Mutating an antibody against a bacterial CPCC domain protein

The target was a bacterial cysteine-rich CPCC domain-containing protein.

Target sequence: MYPCQCCGYLTLGENTRDTYEICDVCFWEDDVVQNYDPNFSGGANDPSLNDAKNNYIKYKVADKKNKKFVRNPYSHEIPKK

Starting antibody Fv, numbered sequentially along each chain: VH: QVQLVQSGAEVKKPGSSVKVSCKVSGGSFRNYPINWVRQAPGQGLEWMGRIISVPGSGNYAQKFQGRVTITADESTSTAYMELSSLRSEDTAVYYCARPQAGRGLGIWGQGTMVTVSS VL: DIQMTQSPSSLSASVGDRVTITCQASQDILKFVNWYQHKPGKAPNLLISDASKLQTGVPSRFSGSGSGTHFTFTISSLQPEDIATYYCQHPYWKPSYTFGQGTKLEIK

Predicted complex (target, then binder):
């Protein structure tokens, strides 16, 4: 399991970058362009990665429109130390 | 291994609709977008749109906006592409595909031939 | 919208030849181009991602390079099984996923 670029929890099964995998905790889609340019908005995700990180801090979701689909991380998804 | 298995070939009349299915097995359905790409005879590959099963809304190429509906059913791990108001130029092989780790569209269905004939 | 323009549209070469196909993007897309091989009756096959990353199982005679707006795809020594149409593709879903128009490769 690899960390999501937005929320940091170990929710990605294949790779931490450029996988297009969707994180179940925050619903960030792992878009190659938005990972490369954290201020780029309007890729696979409407918010940029930096904006999505701020949204996660405030609302526990990468993009507020997806709030009802997210979940809390499982214990094994929390990075150790 | 992840596999994408599509429904069989179809012959349709102009003005009708077609719905092609794409079943995902051997891997996660929910966590990857499913894309639809077609190729008409003598033409190039053409992206039509994609779906993420949650929230379930599709994103479509502008050319197909209003005629295409892409949906997903998590309970059967199956995505669908429906194209309405069919014309002869919609005769094509239709593919579903999904991203592979760190890559472009690395996993493809076998293709579904749709023939639109009067 | 980002446009991807391939050159040439078609090409004939002999077994053993070095083949080069180019792809031009309408704006700077950094390294984010993929290359596909498509044979009649088969699904497209992803060969190269991120301009130069060879996919697992793809023969080493295939390579790619470039950044910005100009990208190249090379077959170092053409084999009979390489008869196909080759596509470049930019992976952004917005404003669109864009394939080049394709390059049909034939053996003389």
């Amino acid at each position: 399991m690899y960390p999501c670029q937005c929320c940091g929890y170990l929710t990605l099964g294949e790779n931490t970058r450029d996988t297009y995998e969707i994180c179940d905790v925050c619903f960030w889609e792992d878009d190659v362009v938005q990972n490369y340019d954290p201020n780029f908005s309007g890729g696979a995700n409407d918010p940029s990665l930096n904006d999505a990180k701020n949204n996660y801090i405030k609302y526990k979701v990468a993009d507020k429109k997806n709030k009802k689909f997210v979940r809390n991380p499982y214990s094994h998804e929390i990075p150790k130390k | 291994q992840v596999q994408l298995v599509q429904s069989g070939a179809e012959v349709k009349k102009p003005g009708s609709s077609v719905k092609v299915s794409c079943k995902v097995s051997g891997g996660s359905f929910r966590n990857y977008p499913i894309n639809w790409v077609r190729q008409a005879p003598g033409q190039g590959l053409e992206w039509m749109g994609r779906i993420i099963s949650v929230p379930g809304s599709g994103n479509y190429a502008q050319k197909f906006q209003g005629r295409v509906t892409i949906t997903a059913d998590e309970s059967t791990s199956t995505a669908y592409m429906e194209l309405s108001s069919l014309r002869s130029e919609d005769t094509a092989v239709y593919y579903c595909a999904r991203p592979q780790a760190g890559r472009g569209l690395g996993i493809w269905g076998q293709g579904t031939m749709v023939t639109v004939s009067s | 919208d980002i446009q991807m323009t391939q050159s040439p549209s078609s090409l004939s070469a002999s077994v053993g030849d070095r083949v080069t196909i180019t792809c031009q993007a309408s704006q700077d897309i950094l390294k984010f181009v993929n290359w596909y091989q498509h044979k009649p009756g088969k699904a497209p096959n992803l060969l190269i991602s991120d301009a130069s990353k060879l996919q697992t199982g793809v023969p080493s005679r295939f390579s790619g390079s470039g950044s910005g707006t100009h990208f190249t795809f090379t077959i170092s020594s053409l084999q009979p099984e390489d008869i196909a149409t080759y596509y470049c593709q930019h992976p952004y879903w917005k404003p669109s996923y864009t394939f080049g128009q394709g390059t049909k490769l034939e053996i003389k």

Every structure here, and every gain, loss or tie in binding, was computed rather than measured.

The first mutant, with threonine in place of VH Pro55 in CDR-H2, was set against the starting design, and its predicted binding was far superior. Proline had touched only the target's Phe69, whereas threonine lay against both Phe27 and Phe69. Fuller coverage of this aromatic patch may have helped, as may a freer backbone. This mutant became the current lead.

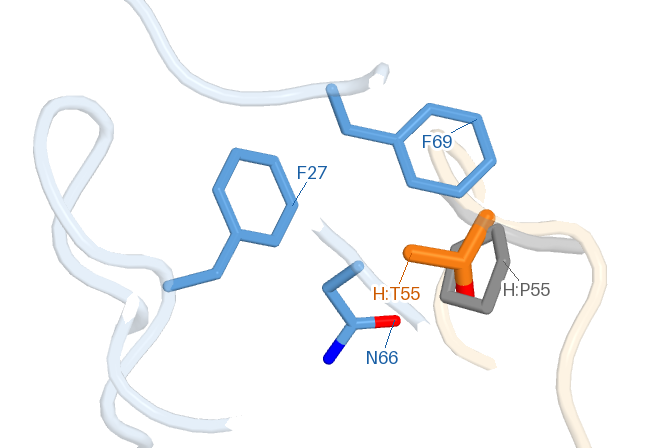
Threonine (new, orange) in place of VH Pro55 (old, gray), with target Phe27, Asn66 and Phe69 in blue. The close-ups each come from a single predicted structure, whose polar contacts are dashed; only those that persist from model to model count as bonds in the text.

Proline in place of VH Arg103, in CDR-H3, shifted predicted binding favorably. Arginine had formed a salt bridge with target Asp18 and rested against it and Val32. Proline gave up the charge pair but kept both neighbors and added Tyr20. A compact ring against nonpolar surface was perhaps worth more than the salt bridge, and the mutation was carried forward.

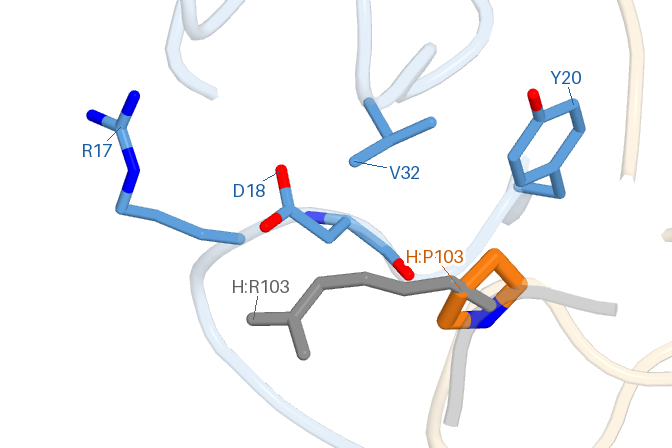
Proline in place of VH Arg103, with target Arg17, Asp18, Tyr20 and Val32.

Where asparagine went in place of VH Pro103, modelled affinity was preserved. Unlike proline, asparagine has a backbone NH to donate, and its main chain hydrogen-bonded with that of target Asp18 while it still touched Tyr20 and Val32. The new bond brought no clear advantage, so proline stayed.

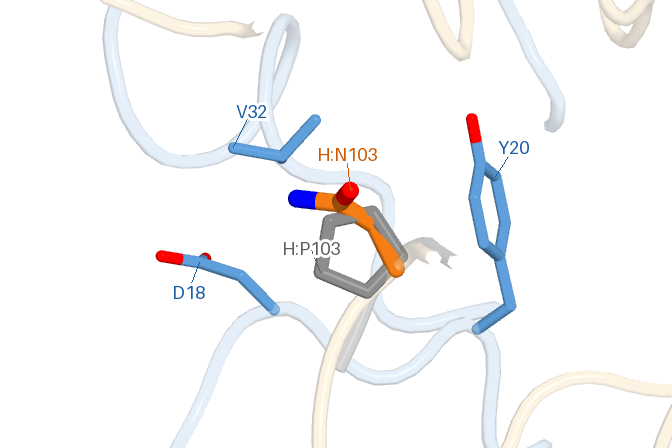
Asparagine in place of VH Pro103, with target Asp18, Tyr20 and Val32.

With tryptophan in place of VH Arg50, in CDR-H2, computed binding was worse. Arginine had paired with target Glu29, while the uncharged tryptophan found no lasting partner. VH Val54 also lost touch with target Phe69. This site seemed to need charge more than bulk.

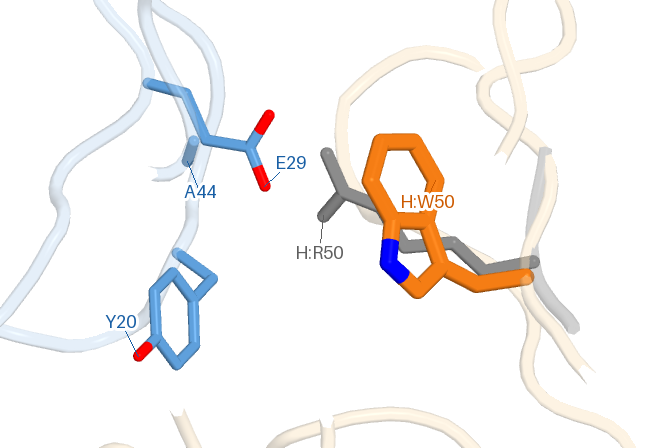
Tryptophan in place of VH Arg50, with target Tyr20, Glu29 and Ala44.

The predicted affinity of the mutant with arginine in place of VL Pro91, in CDR-L3, came out even with the current lead. Proline had only grazed target Tyr20 and Val32; arginine leaned on Tyr20 and formed a salt bridge with Glu29. However, neighboring VL Tyr92 traded target Tyr20 and Ala44 for Val33, which may have offset the gain. The mutation was dropped.

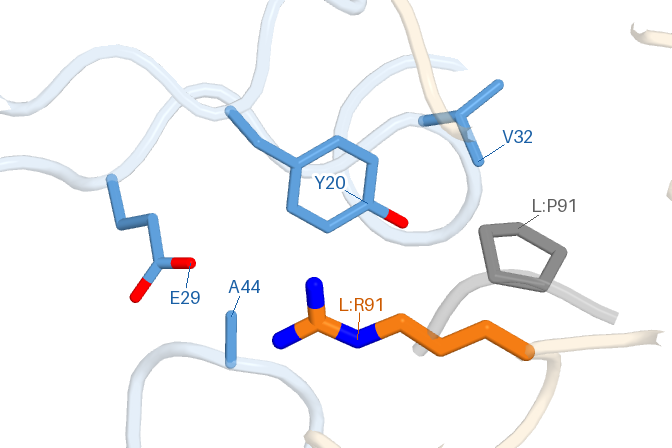
Arginine in place of VL Pro91, with target Tyr20, Glu29, Val32 and Ala44.

A mutant with glutamine in place of VH Pro103 was compared with the current lead, and their modelled binding was indistinguishable. Glutamine kept proline's neighbors, reached target Thr19 and Asp31, and hydrogen-bonded to Tyr20 and the backbones of Asp18 and Val32. Meanwhile, VH Ala101 lost its backbone bond to target Glu14. A busier set of contacts was not enough to displace proline.

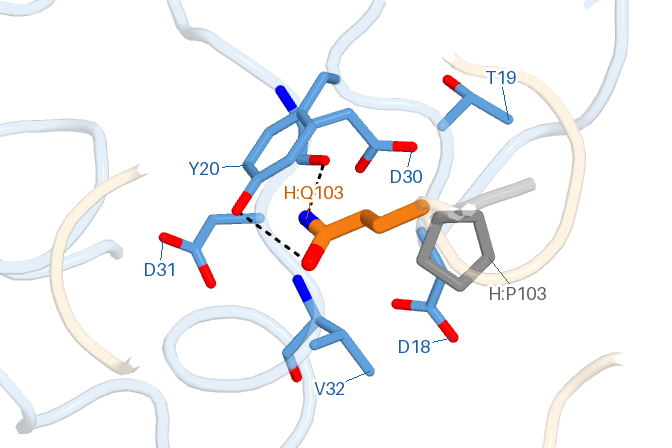
Glutamine in place of VH Pro103, with target Asp18, Thr19, Tyr20, Asp30, Asp31 and Val32.

Tryptophan in place of VH Val54, in CDR-H2, shifted predicted binding unfavorably. It kept valine's contacts with target Phe27 and Phe69 and spread onto Ile22, Cys23 and Asp24, while VL Tyr92 came away from target Tyr20. The large ring may have altered how the antibody sat, though the contacts alone did not explain the decline.

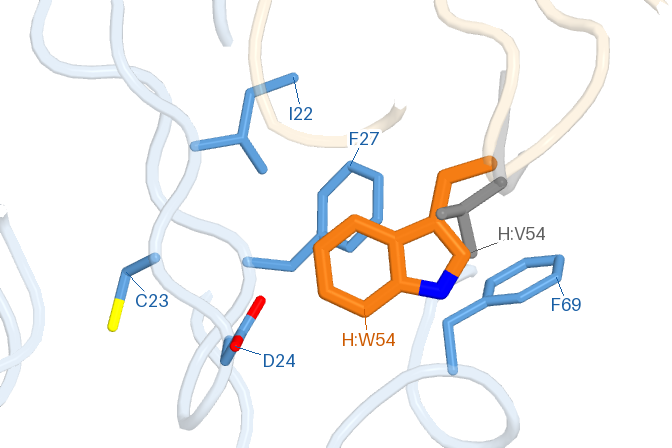
Tryptophan in place of VH Val54, with target Ile22, Cys23, Asp24, Phe27 and Phe69.

Where valine went in place of VL Tyr92, in CDR-L3, computed affinity held steady. Tyrosine had made a backbone hydrogen bond to target Tyr20 and lain against it, Gly43 and Ala44. Valine made no consistent contact, but VL Pro91 picked up a backbone bond to that same Tyr20, possibly compensating. The current lead kept its tyrosine.

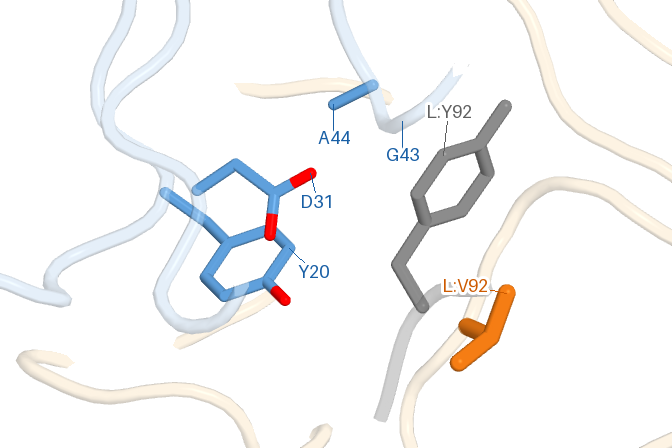
Valine in place of VL Tyr92, with target Tyr20, Asp31, Gly43 and Ala44.

With valine in place of VH Ala101, in CDR-H3, predicted binding was unaffected. Alanine's backbone bond to target Glu14 gave way to contact with Thr16, and VH Arg98 lost its salt bridge to Glu14. New contacts from VH Tyr32 and VH Pro99 to target Thr19 may have balanced those losses. Alanine was retained.

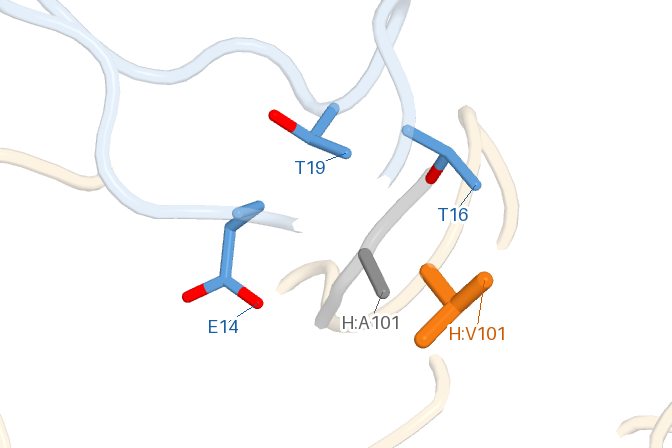
Valine in place of VH Ala101, with target Glu14, Thr16 and Thr19.

The modelled affinity of the mutant with valine in place of VL Leu30, in CDR-L1, came out ahead. Both side chains rested on Tyr36 in a target helix, so the local contacts offered no explanation. Farther off, VH Tyr32 gained contact with target Tyr20, and VH Pro33 with Glu29, suggesting that the shorter side chain let the antibody settle differently. This became the current lead.

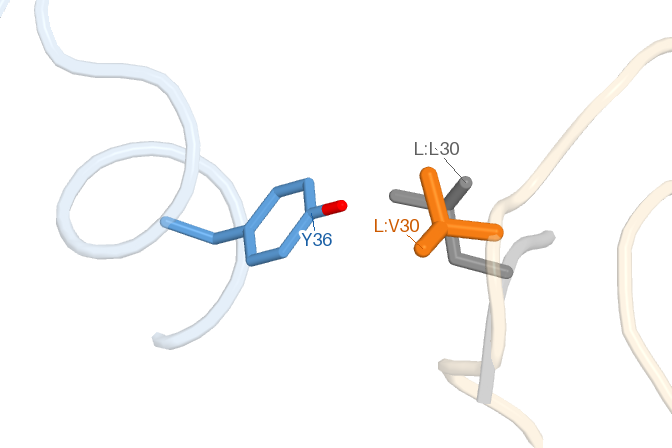
Valine in place of VL Leu30, with target Tyr36.

Glutamine in place of VH Pro103 was then tested in this updated lead, and its predicted binding was inferior. It matched proline's contacts with target Tyr20 and Val32 and added Asp18, including the backbone bond, but its earlier bonds to Tyr20 and Val32 were absent. A mutation tolerated in one background apparently need not be in the next.

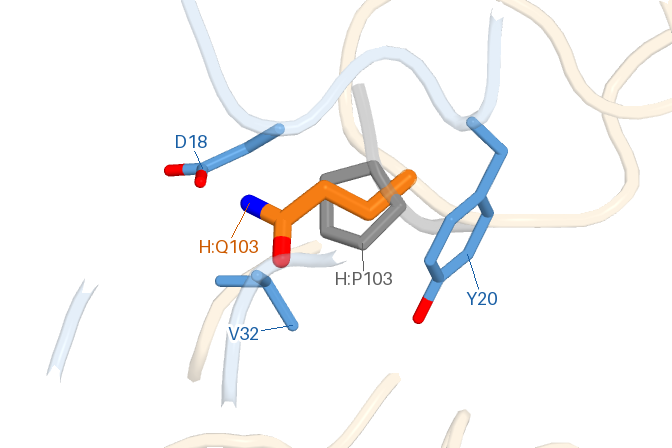
Glutamine in place of VH Pro103, with target Asp18, Tyr20 and Val32.

Phenylalanine in place of VH Tyr32, in CDR-H1, left computed binding where it was. Without the hydroxyl, the hydrogen bonds to target Glu14 and Glu21 disappeared. The ring left target Tyr20 but lay against both glutamates, and new backbone bonds formed elsewhere. The hydroxyl looked dispensable, although tyrosine stayed in the current lead.

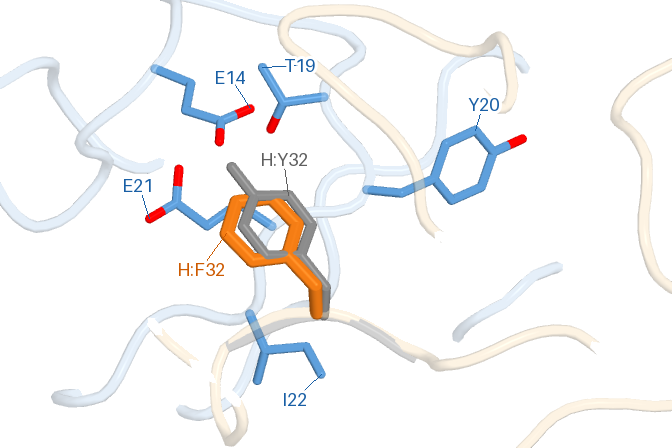
Phenylalanine in place of VH Tyr32, with target Glu14, Thr19, Tyr20, Glu21 and Ile22.

Where alanine went in place of VH Pro103, predicted affinity slipped. Alanine made the backbone bond to target Asp18 and touched Val32, but lost proline's contact with Tyr20. Like arginine, it missed that ring and trailed proline. Reaching Tyr20 could not be the whole story, since glutamine had reached it and still fallen behind in this background.

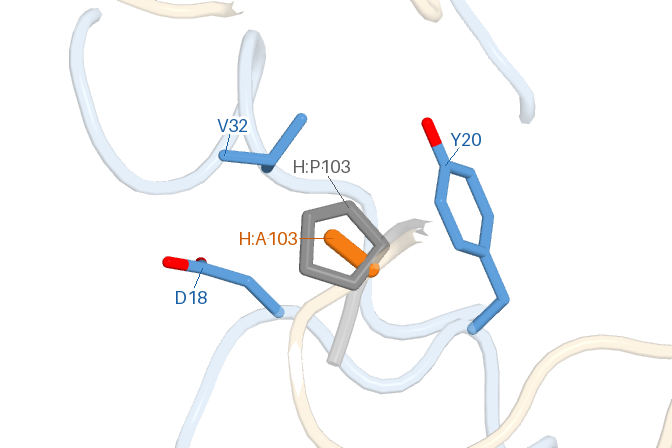
Alanine in place of VH Pro103, with target Asp18, Tyr20 and Val32.

With phenylalanine in place of VH Arg98, in CDR-H3, modelled binding was worse. The salt bridge to target Glu14 vanished, and the ring made no stable contact in return. As at VH position 50, an aromatic residue seemed a poor substitute for a positive charge facing an acid.

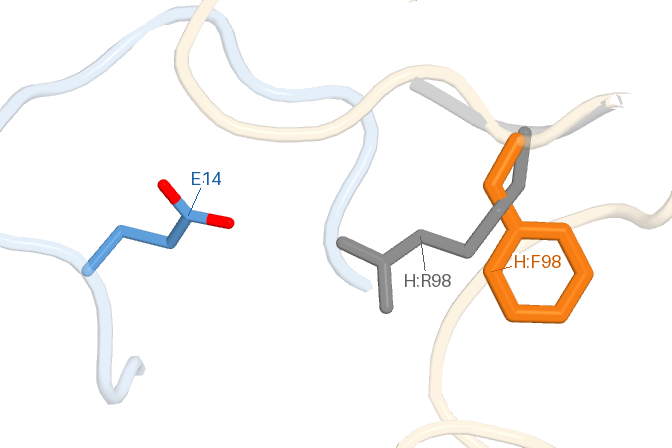
Phenylalanine in place of VH Arg98, with target Glu14.

The predicted affinity of the mutant with valine in place of VH Ile52, in CDR-H2, came out even. Both branched hydrophobic side chains sat against Ile22 on a target strand, so the extra carbon apparently mattered little. Isoleucine was kept.

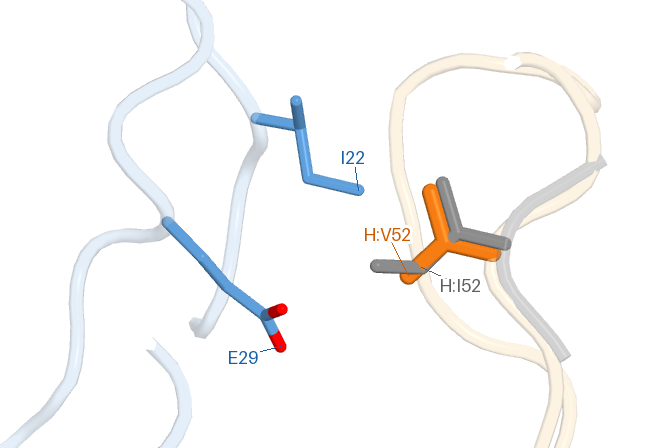
Valine in place of VH Ile52, with target Ile22 and Glu29.

A mutant with glutamate in place of VH Tyr32 was set against the current lead, and its computed binding was inferior. Tyrosine's hydrogen bonds and its contact with target Tyr20 were gone, and a negative charge now sat beside target Glu21. Phenylalanine had shed those same interactions without penalty, so charge repulsion or loss of the ring was the likelier cause.

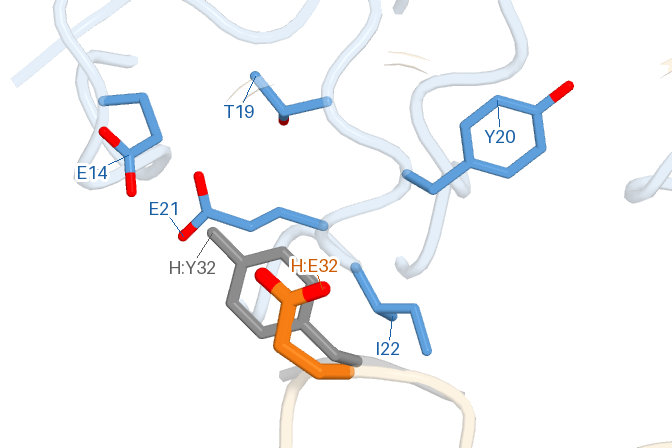
Glutamate in place of VH Tyr32, with target Glu14, Thr19, Tyr20, Glu21 and Ile22.

The best design overall carried VH Thr55, VH Pro103 and VL Val30. It was predicted to bind far better than the starting antibody, with a confidently modelled interface.

Final sequence: VH: QVQLVQSGAEVKKPGSSVKVSCKVSGGSFRNYPINWVRQAPGQGLEWMGRIISVTGSGNYAQKFQGRVTITADESTSTAYMELSSLRSEDTAVYYCARPQAGPGLGIWGQGTMVTVSS VL: DIQMTQSPSSLSASVGDRVTITCQASQDIVKFVNWYQHKPGKAPNLLISDASKLQTGVPSRFSGSGSGTHFTFTISSLQPEDIATYYCQHPYWKPSYTFGQGTKLEIK

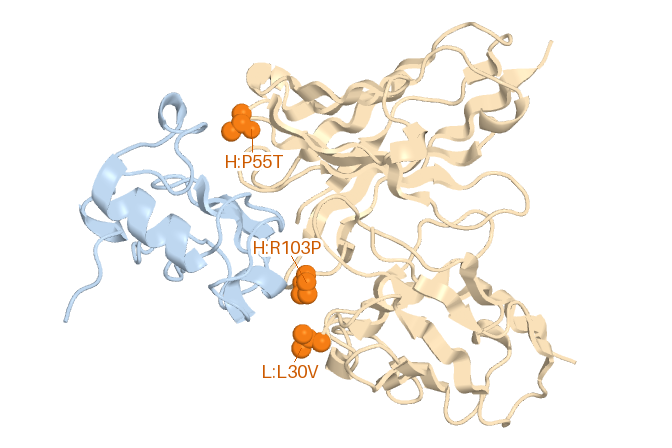
The final complex, with the target in pale blue, the antibody in pale orange and the mutated side chains as orange spheres.

The predictions favored a binder that met this target's acidic residues with positive charge. VH Arg50 paired with target Glu29 and VH Arg98 with Glu14, and neither tolerated the aromatic replacement tried. VH Arg30 and VL Lys94 paired with target Asp24 and Asp46, though these were never varied. Extra charge was no guarantee, since arginine brought nothing at VL position 91 and trailed proline at VH position 103.

On the nonpolar patches, the predictions favored compact side chains: VH Val54 and Thr55 on target Phe27 and Phe69, VH Pro103 on Tyr20 and Val32, VL Val30 on Tyr36, and isoleucine or valine at VH position 52 on Ile22. VH position 32 did best with an uncharged aromatic ring. The changes to avoid were an acid there, tryptophan at VH position 54 and, in the final background, alanine or glutamine at VH position 103. More contacts alone did not mean better predicted binding.